The binder covered a surface formed mostly by loops of a bacterial macro domain-containing protein, where aromatic side chains and glycine-rich segments lie beside charged residues.

Target sequence: MSLNFNINSIPAKLLKDDLSAMEVEAFVFYARKDLVLGAGYGTAISTRGGPTIKAELDKIGGAKTSDAVLTKAGELKAKHIIHAIGPEFQEPDLKNKLLNTIENTLKCADENGIKQIAFPLMGTGFYGIPLDVCSSIMIESFTKYLTNSTGIQEIIICANDNREYNAFSNILENKG

Starting minibinder, 69 residues: MIKFTKKTRKKFKEILKELFGKTEKQKKEFDENISDRIDEGNSDFLEDLAENAYLYFGDERLKEFIKNQ

The two are predicted to dock like this:
Amino acid sequence: MSLNFNINSIPAKLLKDDLSAMEVEAFVFYARKDLVLGAGYGTAISTRGGPTIKAELDKIGGAKTSDAVLTKAGELKAKHIIHAIGPEFQEPDLKNKLLNTIENTLKCADENGIKQIAFPLMGTGFYGIPLDVCSSIMIESFTKYLTNSTGIQEIIICANDNREYNAFSNILENKG
Amino acid sequence: MIKFTKKTRKKFKEILKELFGKTEKQKKEFDENISDRIDEGNSDFLEDLAENAYLYFGDERLKEFIKNQ
């Protein structure tokens, strides 16, 4: 299940897959300020990637909301992970903070010569951002960033399930 | 890895609705954004949700749903 489209002439793809198992230059992990990978998605990263990712994060020690932090990806098929510290559950000014988080993530990719970057749907689940709101903010941020000169050649949006895929694809259909 | 059965998902959903549902807005947000995802979610999603909820709410019942409690 996949959909190919463009954001300001940059190729983009919406697909359903297992993000930390993808063979990409970088993927984005919605990270906590303490940079602890945690359970669930974080355990998938540490189990597949081995201990070096956590070790690199421990040296950094922490980050602030809207920061983006780059690590290598250990034994994962990806080359890098960008750990993006998005807004926390019920954080005020949620939209602006998420826009800033995605902007800083894309800047981190550009500054490090990353041409292909895969995003999860940012801020869903515990963090409480509705799927349609998350999808709209992501498209807005990508569109704004990609109006400028960039080294990015492809953006992938990796949906975890059909609900995420359909929410993002519905926003694409209604963009207009 | 915790195995999430139909019974386990129901228990998890009941605990989370109690914790998220302090206001009518939060109850509505839970039902709209989280409830069905607990029924359908994979273990990565559910364990991530459980740990973050545990860190935020401090409810010890949530440890049951987190690997290596």
């Amino acid at each position: 299940m996949s959909l190919n489209f463009n954001i300001n002439s940059i190729p983009a793809k919406l697909l359903k897959d297992d993000l930390s198992a993808m063979e990409v230059e970088a993927f984005v992990f919605y990270a906590r300020k303490d940079l602890v990978l945690g359970a669930g998605y974080g355990t998938a990263i540490s189990t597949r990637g081995g201990p070096t990712i956590k070790a690199e994060l421990d040296k950094i020690g922490g980050a602030k909301t809207s920061d983006a932090v780059l690590t290598k990806a250990g034994e994962l098929k990806a080359k890098h992970i960008i750990h993006a510290i998005g807004p926390e559950f019920q954080e005020p000014d949620l939209k602006n903070k998420l826009l800033n988080t995605i902007e800083n993530t894309l800047k981190c990719a550009d500054e490090n010569g990353i041409k292909q970057i895969a995003f999860p749907l940012m801020g869903t689940g515990f963090y409480g951002i509705p799927l349609d709101v998350c999808s709209s903010i992501m498209i807005e941020s990508f569109t704004k960033y990609l109006t400028n000169s960039t080294g990015i050649q492809e953006i992938i949006i990796c949906a975890n399930d059909n609900r995420e895929y359909n929410a993002f694809s519905n926003i694409l259909e209604n963009k207009g | 890895m915790i195995k999430f059965t139909k019974k386990t998902r129901k228990k998890f959903k009941e605990i989370l609705k109690e914790l998220f549902g302090k206001t009518e807005k939060q109850k509505k947000e839970f039902d709209e954004n989280i409830s069905d995802r607990i029924d359908e979610g994979n273990s990565d999603f559910l364990e991530d949700l459980a740990e973050n909820a545990y860190l935020y709410f401090g409810d010890e019942r949530l440890k049951e749903f987190i690997k290596n409690q």

Binder helix 3 lay across target G38 to Y41, G125 and F126, helix 1 reached F89 and F126, and helix 2 faced P130, D161, R163 and E164. All structures and changes in binding were computed, and none was confirmed experimentally. Each design was made from, and compared with, the best so far, termed the reference.

## Design 1: E47->K

The helix 3 substitution E47->K was predicted to impair binding severely. E47 had rested against target A39, and the variant could not be placed reliably. The added positive charge may have been responsible, although that contact does not explain why.

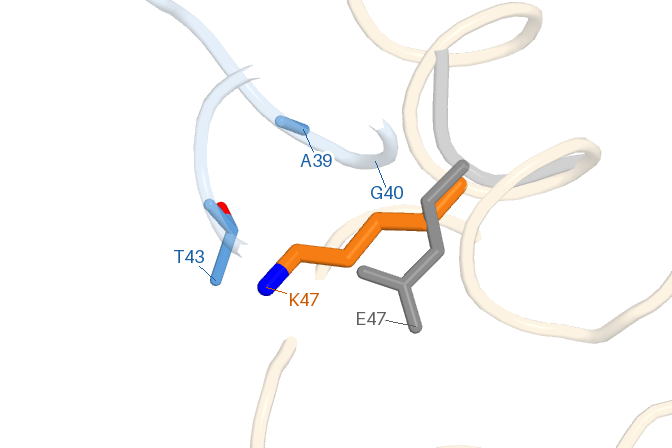
E47->K overlaid on the earlier pose near target A39, G40 and T43, with the old side chain gray, the new orange and target residues blue. Only one of the repeated predictions is pictured each time, with dashes for its possible hydrogen bonds; only those that persist from model to model count as bonds in the text.

## Design 2: F20->I

With F20->I in helix 1, the ranking was essentially unchanged. Isoleucine kept the contact with target F89 but lost F126, while binder L55 gained one with target R32. A smaller hydrophobic residue apparently sufficed, but F20 was retained.

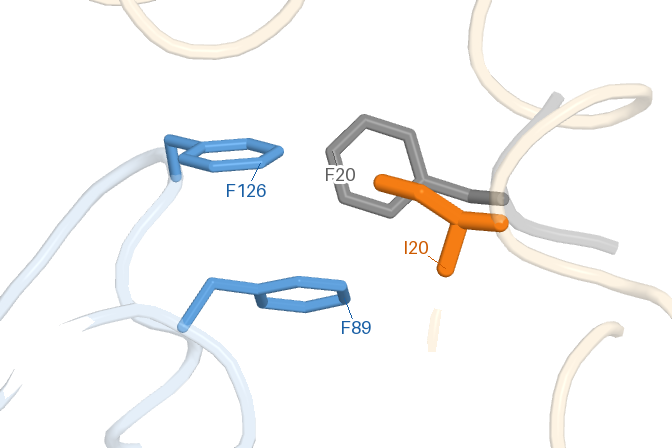
F20->I beside target F89 and F126.

## Design 3: Y56->F

Y56->F in helix 3 ranked far lower. The tyrosine had lain against target F89 and F126 and hydrogen-bonded to Q90. Without its hydroxyl no dependable complex emerged, suggesting that this polar group helped position the starting binder.

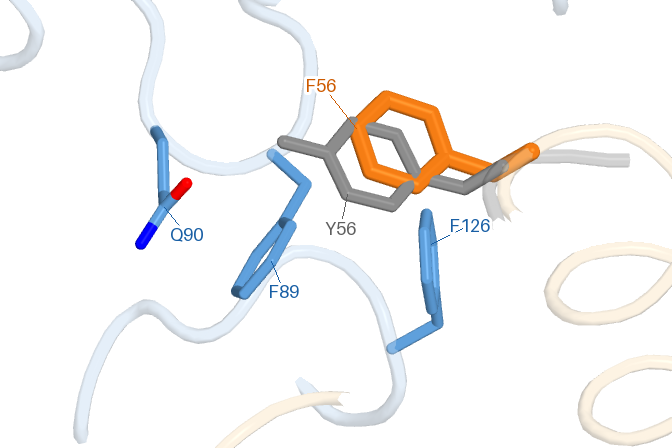
Y56->F superimposed on the earlier pose, with target F89, Q90 and F126.

## Design 4: A53->L and Y56->F

Combining A53->L with Y56->F underperformed badly in silico. Both original residues had touched target F126, and the variant's placement was uncertain. Because Y56->F alone had a similar effect, leucine could be judged only as providing no rescue.

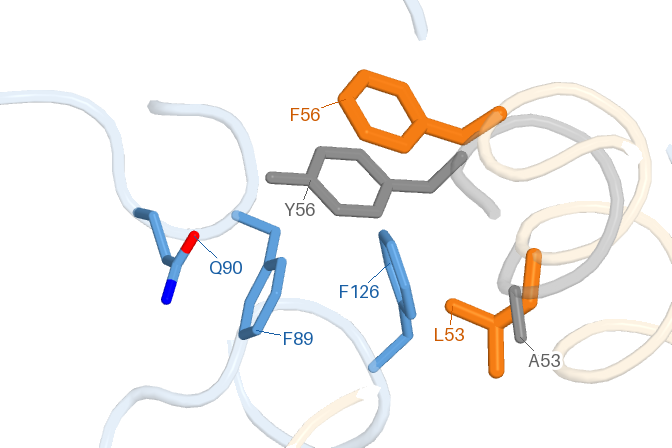
A53->L and Y56->F on the earlier pose, with target F89, Q90 and F126.

## Design 5: A53->N and I66->V

A53->N in helix 3, with I66->V in a loop, was predicted to be very harmful. A53 had sat against target F126, whereas I66 only grazed target A39. A larger, polar residue may fit poorly against the ring, but no reliable pose was obtained and neither substitution was isolated.

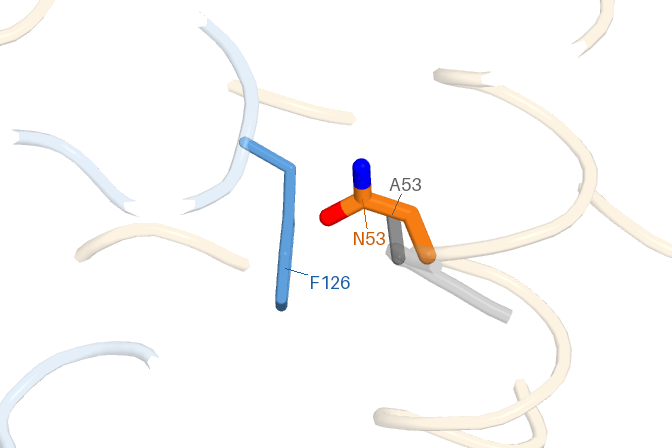
A53->N overlaid on the earlier pose beside target F126.

## Design 6: Q26->N

Q26->N in helix 2 ranked higher and became the reference. Glutamine had scarcely reached target Q90, whereas asparagine hydrogen-bonded to it and contacted target F89. The shorter amide may have let the helix settle closer: binder K25 now met Q90, binder E29 met F89, and binder N33 hydrogen-bonded to the target G128 backbone.

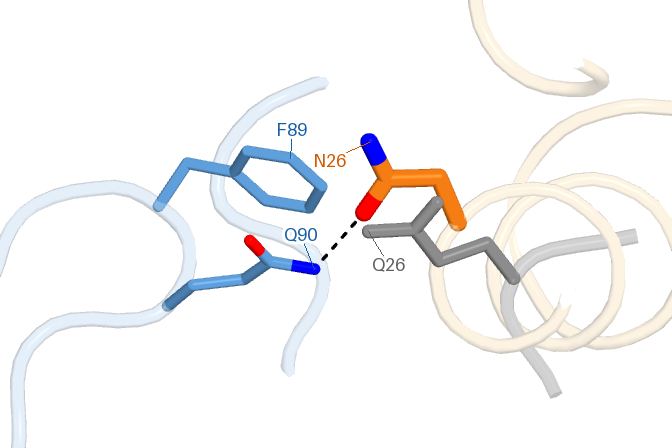
Q26->N with target F89 and Q90.

## Design 7: D48->E

The modelled interaction got stronger with D48->E in helix 3, which was carried forward. Both acids lay against target Y41, but the extra methylene may have fitted the ring better. Binder E47 gained contact with target A39, while binder D36 and N42 lost contacts with target R163 and N160, respectively.

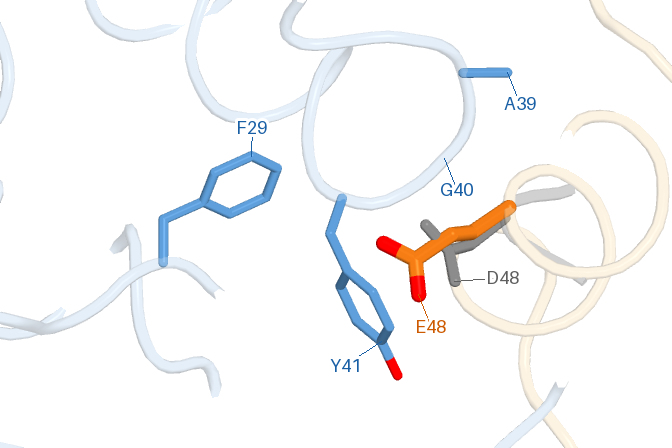
D48->E among target F29, A39, G40 and Y41.

## Design 8: I15->V and D44->L

Together, I15->V in helix 1 and D44->L in helix 3 ranked lower. Position 15 made no persistent target contact in either form. Leucine kept the aspartate's contacts with target G40 and Y41 and added target A44. Binder N42 regained its hydrogen bond, but E47 drew away from target A39. These changes did not clearly explain the decline.

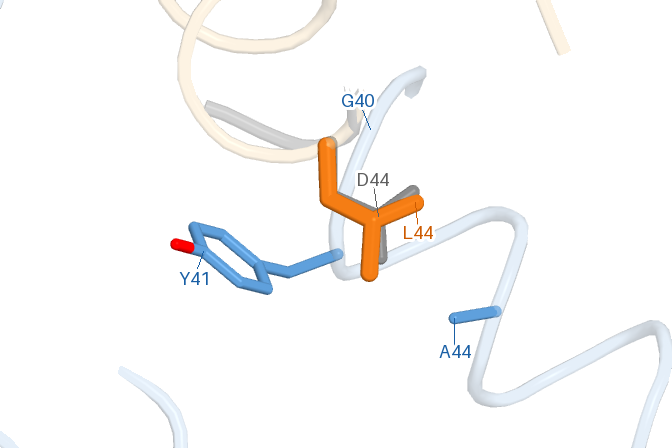
D44->L against target G40, Y41 and A44.

## Design 9: D44->L and E48->D

Pairing D44->L with the reversion E48->D was predicted to impair binding. Leucine exchanged target G40 for A44, and D48 still touched target Y41. Binder F45 lost its contact with Y41, and binder E29 its hydrogen bond to target Q90. Undoing a helpful substitution probably contributed, leaving leucine's share unresolved.

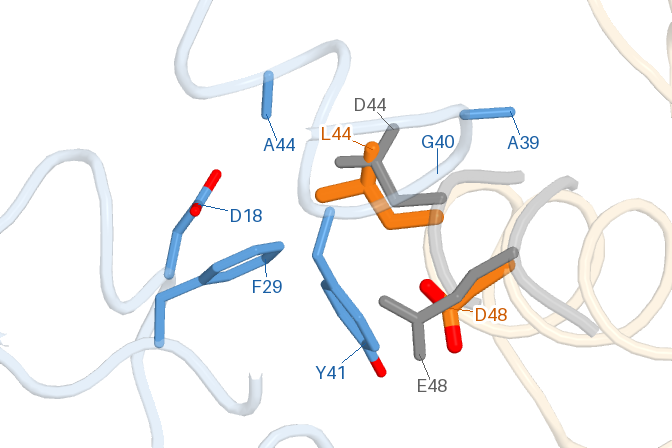
D44->L and E48->D with target D18, F29, A39, G40, Y41 and A44.

## Design 10: E29->I and E40->D

The helix 2 pair E29->I and E40->D outperformed the reference in silico and replaced it. Isoleucine stayed against target F89 and reached G128, giving up glutamate's hydrogen bond to target Q90, which binder K25 now supplied. D40 preserved the salt bridge to target R163 and added packing there, despite approaching the like-charged target D161. Either change in packing could have provided the benefit.

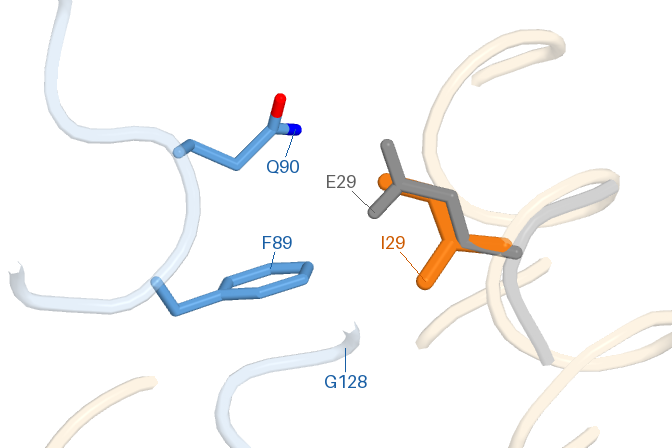
E29->I near target F89, Q90 and G128.

## Design 11: E51->L and Q69->S

With E51->L in helix 3 and Q69->S at the C-terminus, the modelled interaction got weaker. Leucine still covered target G38 and A39 but could form neither the salt bridge to R32 nor the hydrogen bond to the A39 backbone. Those losses were the likelier cause, since position 69 had no lasting target contact.

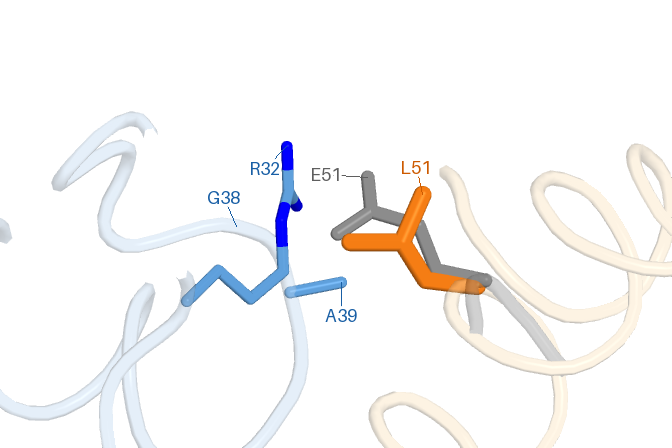
E51->L beside target R32, G38 and A39.

## Design 12: N68->G

The loop substitution N68->G was predicted to be harmless, and the reference stood. Glycine gave up only a glancing contact with target T43, which presumably contributed little.

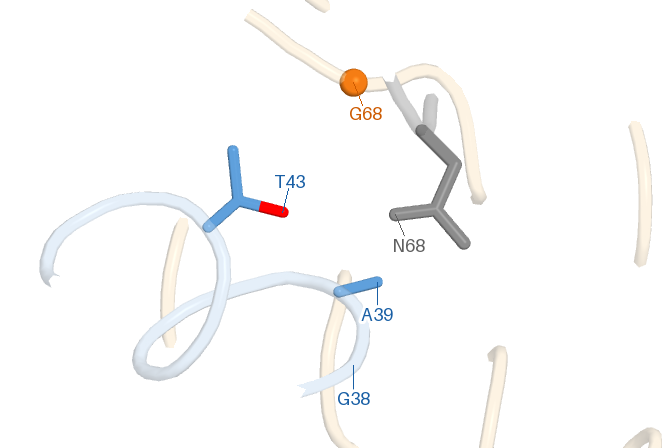
N68->G with target G38, A39 and T43.

## Design 13: D44->T and L49->I

D44->T and L49->I, both in helix 3, underperformed in silico. Threonine maintained contact with target G40 and Y41, and isoleucine kept target F126 while adding G125, but binder F45 lost Y41. Beta-branched residues suit helices poorly and may have disturbed this one, although neither was tested alone.

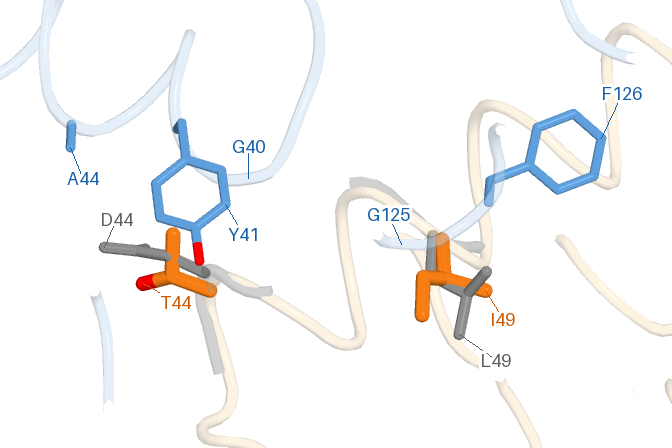
D44->T and L49->I among target G40, Y41, A44, G125 and F126.

## Design 14: E48->I

E48->I ranked far lower. Isoleucine retained target Y41 and added A39, so the contacts offered no explanation. Since glutamate had also outranked aspartate, the site may prefer a long, flexible side chain with a polar tip.

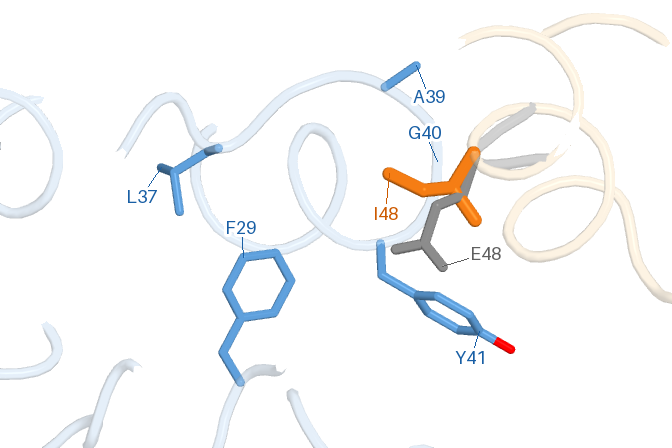
E48->I surrounded by target F29, L37, A39, G40 and Y41.

## Design 15: E47->G

E47->G left predicted binding about the same and was not adopted. Both residues only brushed target A39 and G40, and binder N52 gained a hydrogen bond to target Y127. Although the reference had changed since design 1, this suggested that introducing lysine had mattered more than removing glutamate.

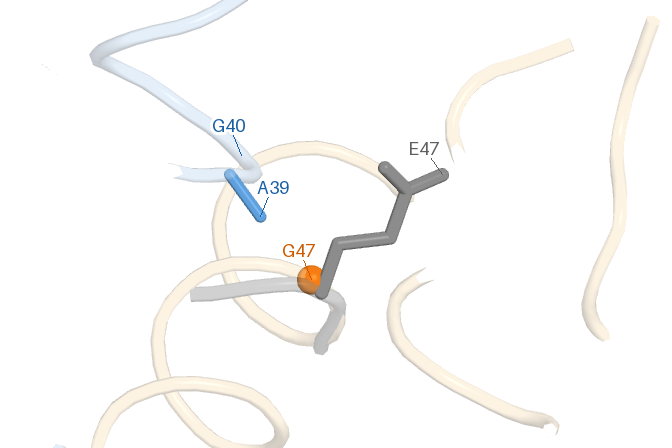
E47->G next to target A39 and G40.

## Final design and target preferences

Design 10 was the best overall. It carried Q26->N, E29->I, E40->D and D48->E, ranked far higher than the start and had a confidently predicted interface.

Final sequence: MIKFTKKTRKKFKEILKELFGKTEKNKKIFDENISDRIDDGNSDFLEELAENAYLYFGDERLKEFIKNQ

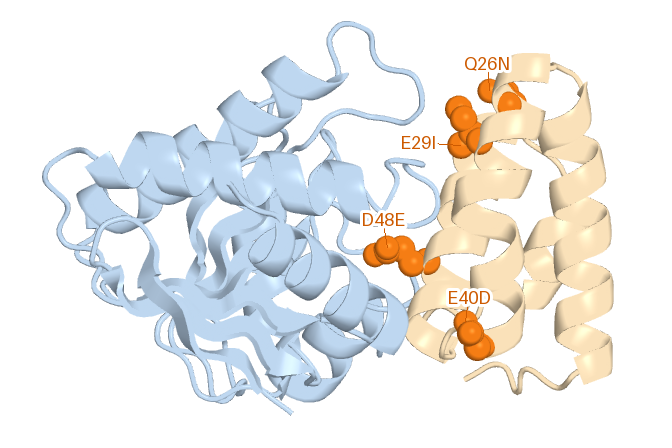
The final complex, with the target pale blue, the binder pale orange and side chains differing from the start as orange spheres.

The predictions favored a hydrophobic cover over target F89 and F126, supplied by binder F20 (or isoleucine), I29, L49, a small A53 and Y56. Beside it, they favored the short amide N26, bonded to target Q90. Glutamate was preferred at binder position 48, against target Y41, and at 51, bridging target R32 and the A39 backbone. Complementary charges completed the interface, with binder R37 facing target D161 and E164, and binder D40 facing target R163.

The predictions argued against lysine at binder position 47, isoleucine at 48 and removal of the Y56 hydroxyl, although its hydrogen bond was absent from the final model. Evidence from paired substitutions, and thus less certain, also disfavored leucine at 51, asparagine at 53, isoleucine at 49, and leucine or threonine at 44. Around target Y41, extra hydrophobic contact was no guarantee of better predicted binding.